Designing a helical minibinder for a DOT1 domain-containing protein

A leucine set between two glutamates marks a loop of the target, a DOT1 domain-containing protein from Umbelopsis, offering a hydrophobic foothold in acidic surroundings. All structures and changes in binding described here were predicted by computation, not observed in experiments.

Target sequence: MERFEDVYKESDDFHNDQEDMFPAYIDGVDTTCAPYCPSSANRIYRALSMVNVQPSDHVMDMGSGDGRVCAAAVGEFNAARAVGIETEDYLIEKSWELAKRIMPQDKLDRLEFIQGDFLAPSLASTIKDPRLSVIFLYLLPEFNHLYKDFLIEHYERGTRIVSFTFDLKDIKELQLQQRDELEGIFIYQKLKQ

Starting binder sequence: MLGKLSKKEKKKEIEKIDKILEKLQKLKKGVNKLLKIVREKKKKANESSILSKEDLDKIAERLQKIKGNIIILQFIFARLKNKVKKQ

Structure prediction before any mutation:
């Protein structure tokens, strides 16, 4: 088995900067809400450590890209399940290709990569799954209103919400509990009353 | 006027947009380099440093906001490129 950081650093060879590559040169990237901007392997490791992913966790990545968040959650942190949602077919295919290099089949069985629009009605049962305990997102602030009710519903249930780069301060219901200014990580969690 | 570009005019506009996106990518790389410098200085702040960890966190916060704005601009120009292609 290859190492997570080696496989996903190699996948960054297309990027001159191994963080936050915007795929402006890849035609067909049509995300109204979340362009493909992969976070570095180190940034993802940091975020998973900060949120303290456990073997009991069910993780979702709202725009999974090449699947690196889900792959790290299962492969490196032993999460019970990780689901990635991505609109682009080629990224779904790449997600499986890369994950197979870093983990055995019994861990691969905990992964699911779904092609589709996160807001499509066909995905409603998947995104509303009450077992989801950690949700990752990388959203431009102008699109936060589209996901507000979804995020609040899970947050009220105790799901931890992790945002890259952009805080979610315009969603007043979410309490920020942890942040890393250097890596641009924001973690929201409801405190017990 | 806005909806009636020739094939040659479309190519020229796309090339201009691509140059802007390239410049934005270079700016983002510069911000990431500065964040790496702040990261290294923060590791050394307990040893001997004029800048406190709190000062370095403030700098990192501002750099991340600049990076966020560059990403927003990249998205805007990527959408504009698609608009030109569809004409």
């Amino acid at each position: 088995m290859e190492r997570f950081e080696d496989v996903y650093k190699e996948s960054d060879d297309f990027h001159n900067d191994q963080e936050d590559m915007f795929p402006a040169y890849i035609d067909g990237v049509d995300t109204t809400c979340a362009p493909y901007c992969p976070s570095s392997a180190n940034r993802i490791y940091r975020a998973l450590s900060m949120v303290n992913v456990q073997p009991s966790d069910h993780v979702m990545d709202m725009g999974s890209g090449d699947g690196r968040v889900c792959a790290a959650a299962v492969g490196e942190f032993n999460a019970a399940r990780a689901v990635g949602i991505e609109t682009e077919d080629y990224l779904i295919e790449k997600s499986w290709e890369l994950a197979k290099r870093i983990m055995p089949q019994d861990k691969l069985d905990r992964l699911e990569f779904i092609q589709g629009d996160f807001l499509a009605p066909s995905l409603a049962s998947t995104i509303k799954d009450p077992r989801l305990s950690v949700i990752f997102l990388y959203l431009l602030p102008e699109f936060n209103h589209l996901y507000k009710d979804f995020l609040i519903e899970h947050y009220e249930r105790g799901t931890r919400i992790v945002s890259f780069t952009f805080d979610l301060k315009d969603i007043k219901e979410l309490q920020l509990q942890q942040r890393d200014e250097l890596e641009g990580i924001f973690i929201y969690q409801k405190l017990k009353q | 006027m806005l909806g009636k570009l020739s094939k040659k005019e479309k190519k020229k506009e796309i090339e201009k947009i691509d140059k802007i996106l390239e410049k934005l990518q270079k700016l983002k790389k510069g911000v990431n380099k500065l964040l790496k410098i702040v990261r290294e200085k923060k590791k050394k702040a307990n040893e001997s440093s004029i800048l406190s960890k709190e000062d370095l966190d403030k700098i990192a916060e501002r750099l991340q906001k600049i990076k966020g704005n560059i990403i927003i601009l990249q998205f805007i120009f990527a959408r504009l490129k698609n608009k030109v292609k569809k004409q």

The 87-residue binder met the target with two helices, the second supplying most of the contacts. Each variant was made by replacing binder residues in the running best, initially the starting design, and was compared with it.

The first variant combined L21->F, N32->Y and N82->V. The original residues only grazed the target: L21 at Y25, N32 at E19 and D20, and N82 at V29. It ranked about level with the start and was not kept. Y32 packed against target L182 and hydrogen-bonded to E183, but the binder shifted and gave up other contacts, so gains and losses may have cancelled.

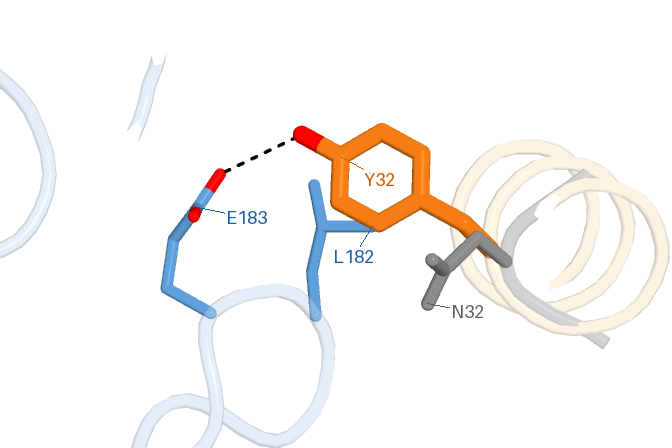
N32->Y near target L182 and E183, with the old binder overlaid on the new pose, the old side chain gray, the new one orange and target residues blue. In every panel, a dashed line is a polar contact in that particular model; a bond that most other predictions lack is treated as absent in the text.

I71->W and I72->F changed two second-helix isoleucines that rested on target F166. The calculation strongly disfavored the pair. No reliable binding arrangement emerged, perhaps because there was too little room for two aromatic rings.

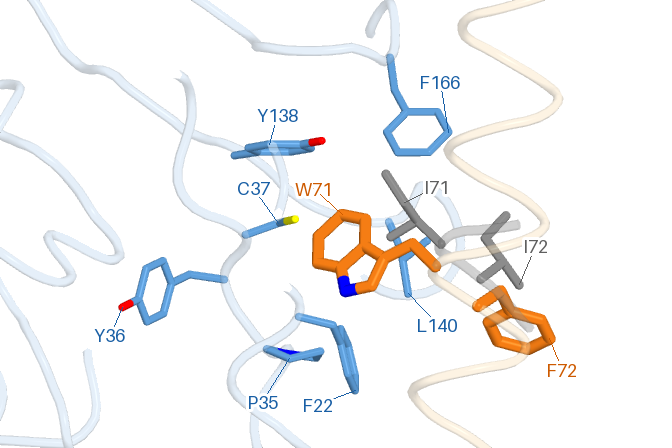
I71->W and I72->F amid target residues including Y138, L140 and F166.

Next came L21->A, K67->M and Q74->V. L21 and Q74 brushed target Y25 and F22, respectively, while K67 formed a salt bridge with target D20 near the like-charged R43. The ranking hardly moved, and the starting design stayed. A21 and V74 both packed around target F22, which may have offset lost contacts, including the bridge to D20.

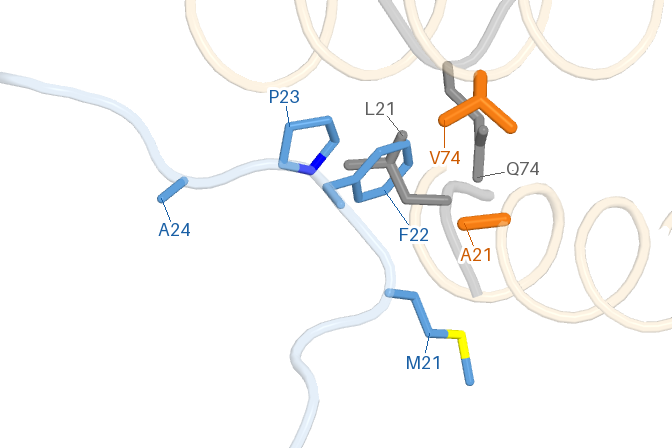
L21->A and Q74->V beside target M21, F22 and P23.

Another variant carried E61->D, Q74->N and F75->I. E61 paired with target R179, Q74 skimmed F22, and F75 lay against target T32, P35, L140 and F143. It ranked far lower. D61 lacked the salt bridge, I75 reached only P35 and L140, and the binder shifted, taking I71 off target F166. The smaller side chains probably reached too little of the surface, though none could be blamed alone.

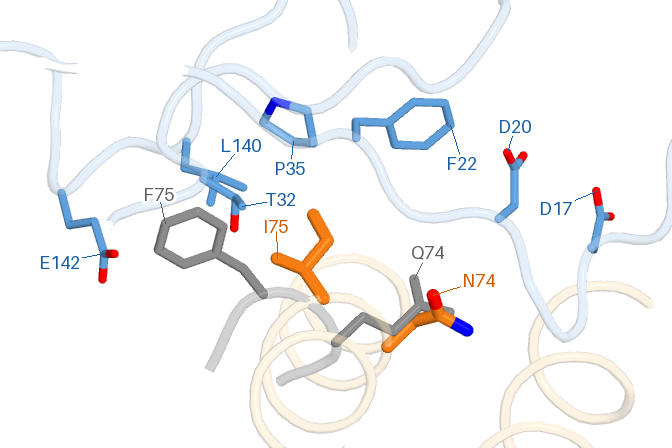
F75->I and Q74->N with target residues including F22, P35 and L140.

L21->V, Q25->L and A60->L were tried together. L21 and Q25 lightly touched target Y25 and M21, while A60 sat against target E181 and L182. This variant underperformed severely in silico and could not be placed with confidence. One plausible cause was crowding where leucine replaced the small alanine.

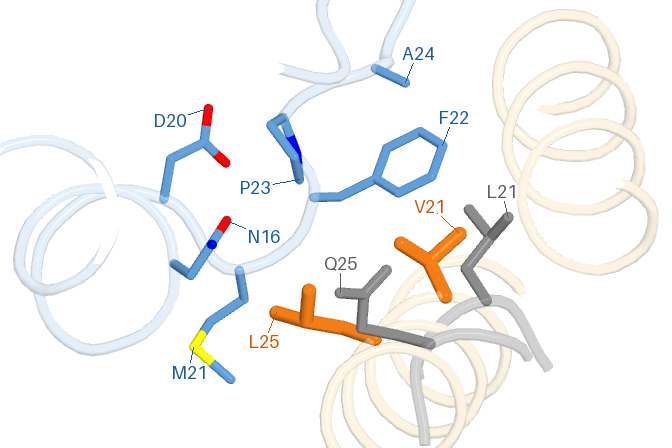
Q25->L and L21->V near target D20, M21 and F22.

K42->H and E61->S replaced a first-helix lysine with no lasting target contact and the glutamate paired with target R179. The calculation favored this variant, which became the running best. H42 packed on target L182, and binder R39 gained a hydrogen bond to that leucine's backbone. S61 still touched target E181 but made no salt bridge. A closer fit around L182 may have outweighed that loss.

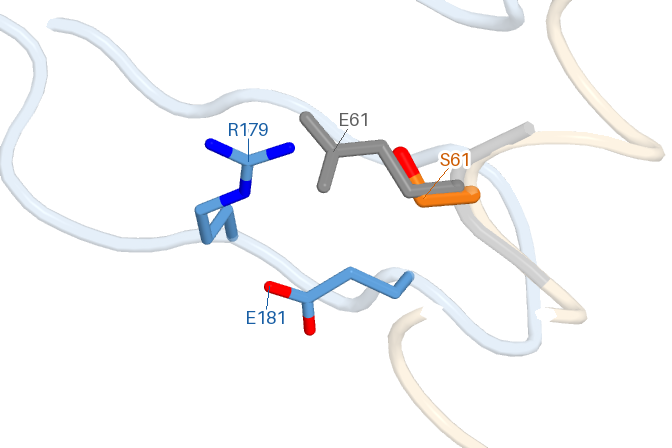
E61->S beside target R179 and E181.

S61->P and R79->Q then altered the serine resting on target E181 and an arginine paired with target E142. The result ranked much lower. P61 still touched E181, but Q79 had no stable partner. Proline, which lacks a backbone amide hydrogen, may have strained the helix, and losing the charge pair may have added to the cost.

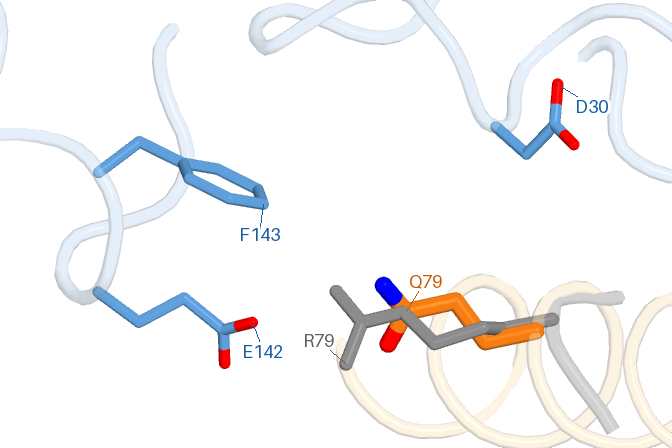
R79->Q near target D30, E142 and F143.

The next variant joined D57->R, S61->E and F75->Y. D57 and S61 both touched target E181, the aspartate bringing like charges together, and F75 contacted target F22, P35, L140 and F143. It outperformed the running best in silico, and all three replacements were carried forward. R57 packed on E181, E61 regained the bridge to target R179, and Y75 lay on L140 and F143. Better charge matching was a likely contributor, although the effects were not separated.

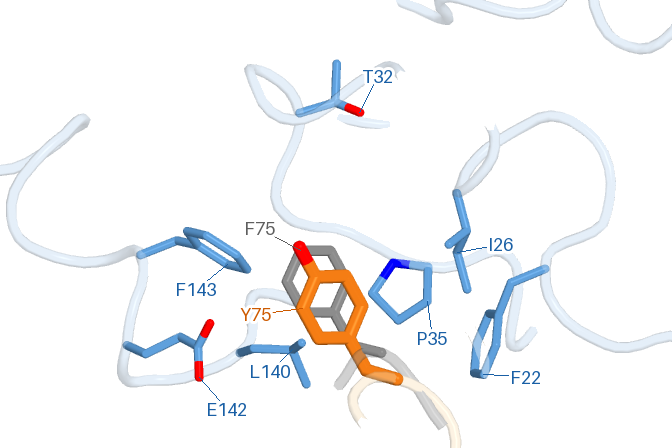
F75->Y among target residues including F22, P35, L140 and F143.

R57->L alone exchanged the arginine lying against target E181 for a hydrophobic residue. The calculation had no clear preference, so arginine stayed. L57 touched both E181 and L182 of the target, and the even result suggested that a positive charge was unnecessary here.

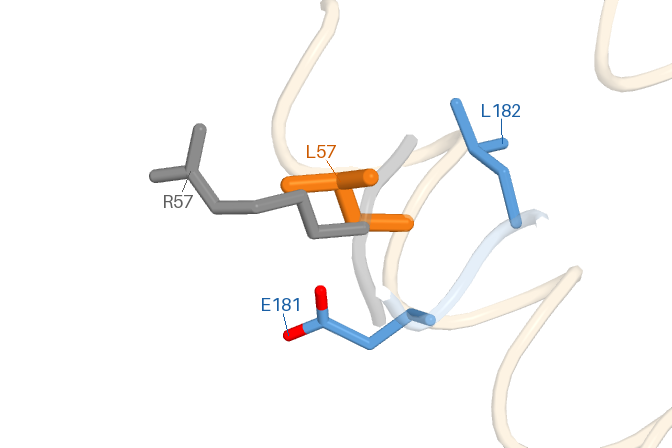
R57->L beside target E181 and L182.

Q64->N, I72->A and R79->I followed. Q64 hydrogen-bonded to the backbone of target L182 and packed on G184, I72 rested on target F166, and R79 by now only grazed E142. The combination was heavily disfavored by the calculation. N64 bonded to the backbone of target E181 instead, A72 merely brushed L140, and I79 made no consistent contact. Shortening two well-seated side chains probably loosened the fit.

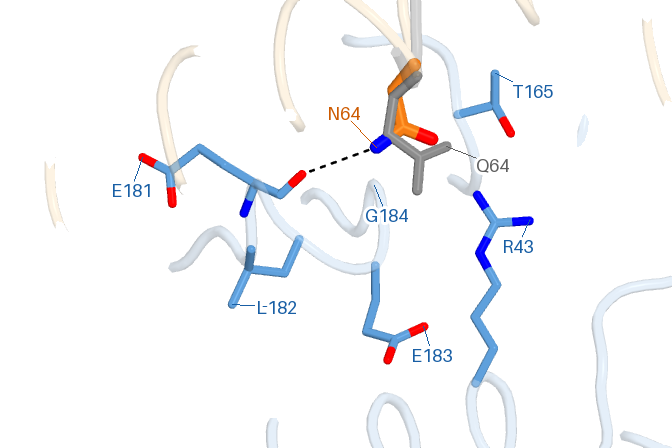
Q64->N near target E181, L182, E183 and G184.

In the variant with E22->Y, R39->N and K67->E, the old E22 had no regular partner, R39 engaged target E183 and the L182 backbone, and K67 lay near target R43. It ranked lower. The binder shifted, Y22 found no partner, and N39 and E67 barely reached their target neighbors. Losing the arginine's salt bridge and hydrogen bond may have cost more than reversing the charge near R43 could repay.

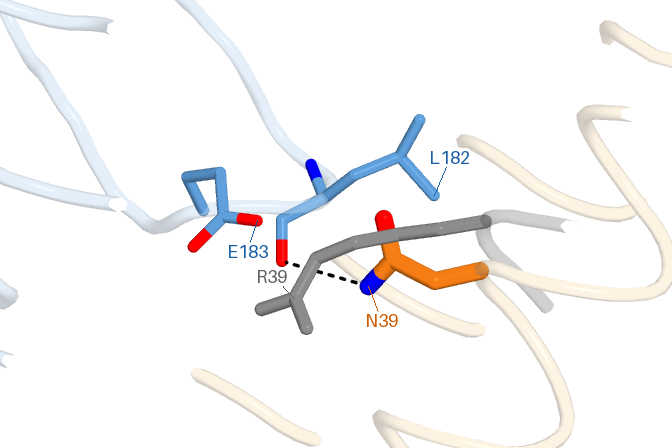
R39->N beside target L182 and E183.

I76->R changed a second-helix isoleucine that had no persistent contact with the target. This variant ranked higher and became the running best. R76 formed a salt bridge with target E142. Because the replacement stood alone, the gain belonged to it, most likely because the long, positive side chain reached an acid that isoleucine could not pair with.

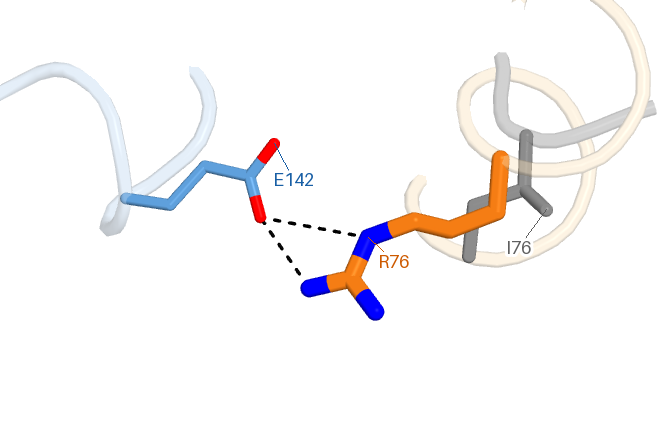
I76->R beside target E142.

N32->Y, L56->F and E61->Y came as a set. N32 skimmed target E19 and D20, L56 skimmed L182, and E61 bridged to target R179. The set underperformed in silico. Y32 and F56 made only marginal contact, while Y61 packed on target E181 and F186 without the bridge. The added rings apparently offered too little in return.

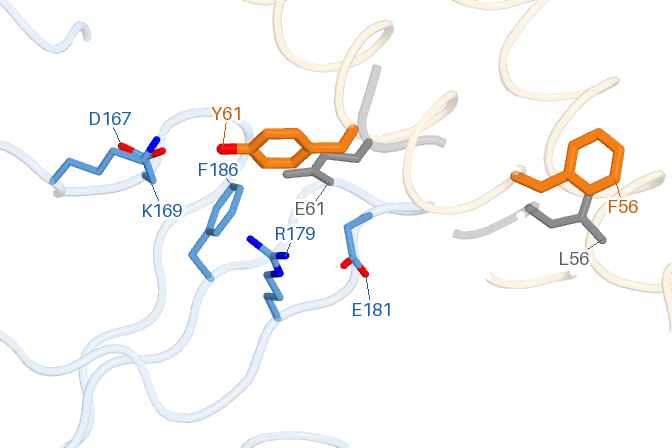
E61->Y and L56->F with target residues including R179, E181 and F186.

R57->M put a flexible, uncharged side chain in place of the arginine on target E181. The calculation disfavored it. M57 packed on target E181 and L182, and binder E61 lost its bridge to R179. Since leucine had been tolerated here, that indirect loss seemed a likelier explanation than removal of the charge itself.

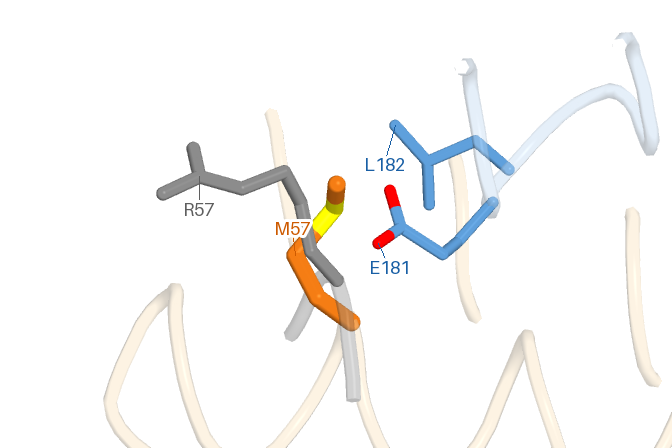
R57->M beside target E181 and L182.

R57->K replaced the same arginine on target E181 while preserving its charge. The two designs ranked about equally, and arginine was retained. K57 kept the E181 contact, as might be expected of a similar side chain, although binder A78 slipped off target F22.

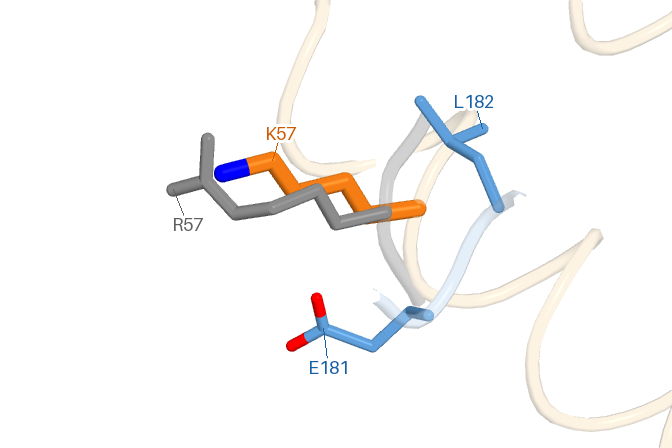
R57->K beside target E181 and L182.

A60->F, I72->M and N82->Y altered residues that, respectively, packed on target L182, packed on F166, and brushed I26 and D27. This variant ranked far below the running best, and no dependable complex was predicted. With no contacts to inspect, crowding by the ring at position 60 remained only a plausible cause.

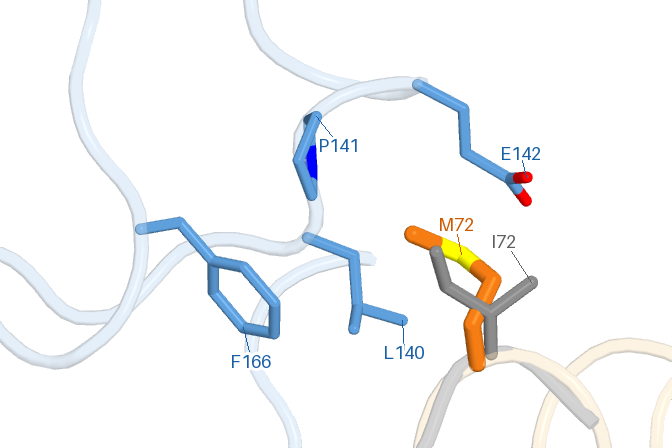
I72->M near target L140, P141, E142 and F166.

The best design overall carried K42->H, D57->R, F75->Y and I76->R, with E61 restored. It ranked far higher than the start, and its interface was predicted with confidence.

Final binder sequence: MLGKLSKKEKKKEIEKIDKILEKLQKLKKGVNKLLKIVREKHKKANESSILSKEDLRKIAERLQKIKGNIIILQYRFARLKNKVKKQ

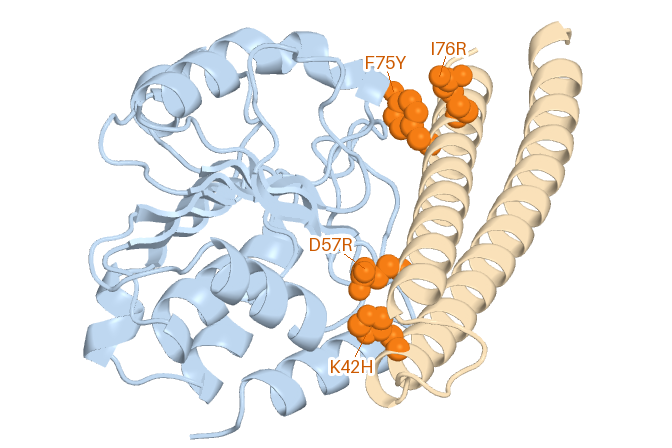
The whole final complex, with the target pale blue, the binder pale orange and side chains that differ from the start as orange spheres.

Taken together, the predictions favored a binder that surrounded target L182, with H42 and a small A60 packing on it and the long polar side chains of R39 and Q64 reaching its backbone. Farther along the second helix, they favored keeping I71 and I72 on target F166 and an aromatic residue at position 75 against L140 and F143. Around these contacts, they favored complementary charges: binder R76 with target E142, R39 with E183, and E61 with R179, although one improved variant did without that last pair. Binder position 57 accepted arginine, lysine or leucine, but fared worse with methionine.

The changes to avoid, on these predictions, were large side chains at binder positions 60, 71 and 72, shorter ones at 39, 64, 72 and 75, and proline within the second helix. Each of those warnings came from variants with several replacements, so it was less certain than the case for arginine at position 76.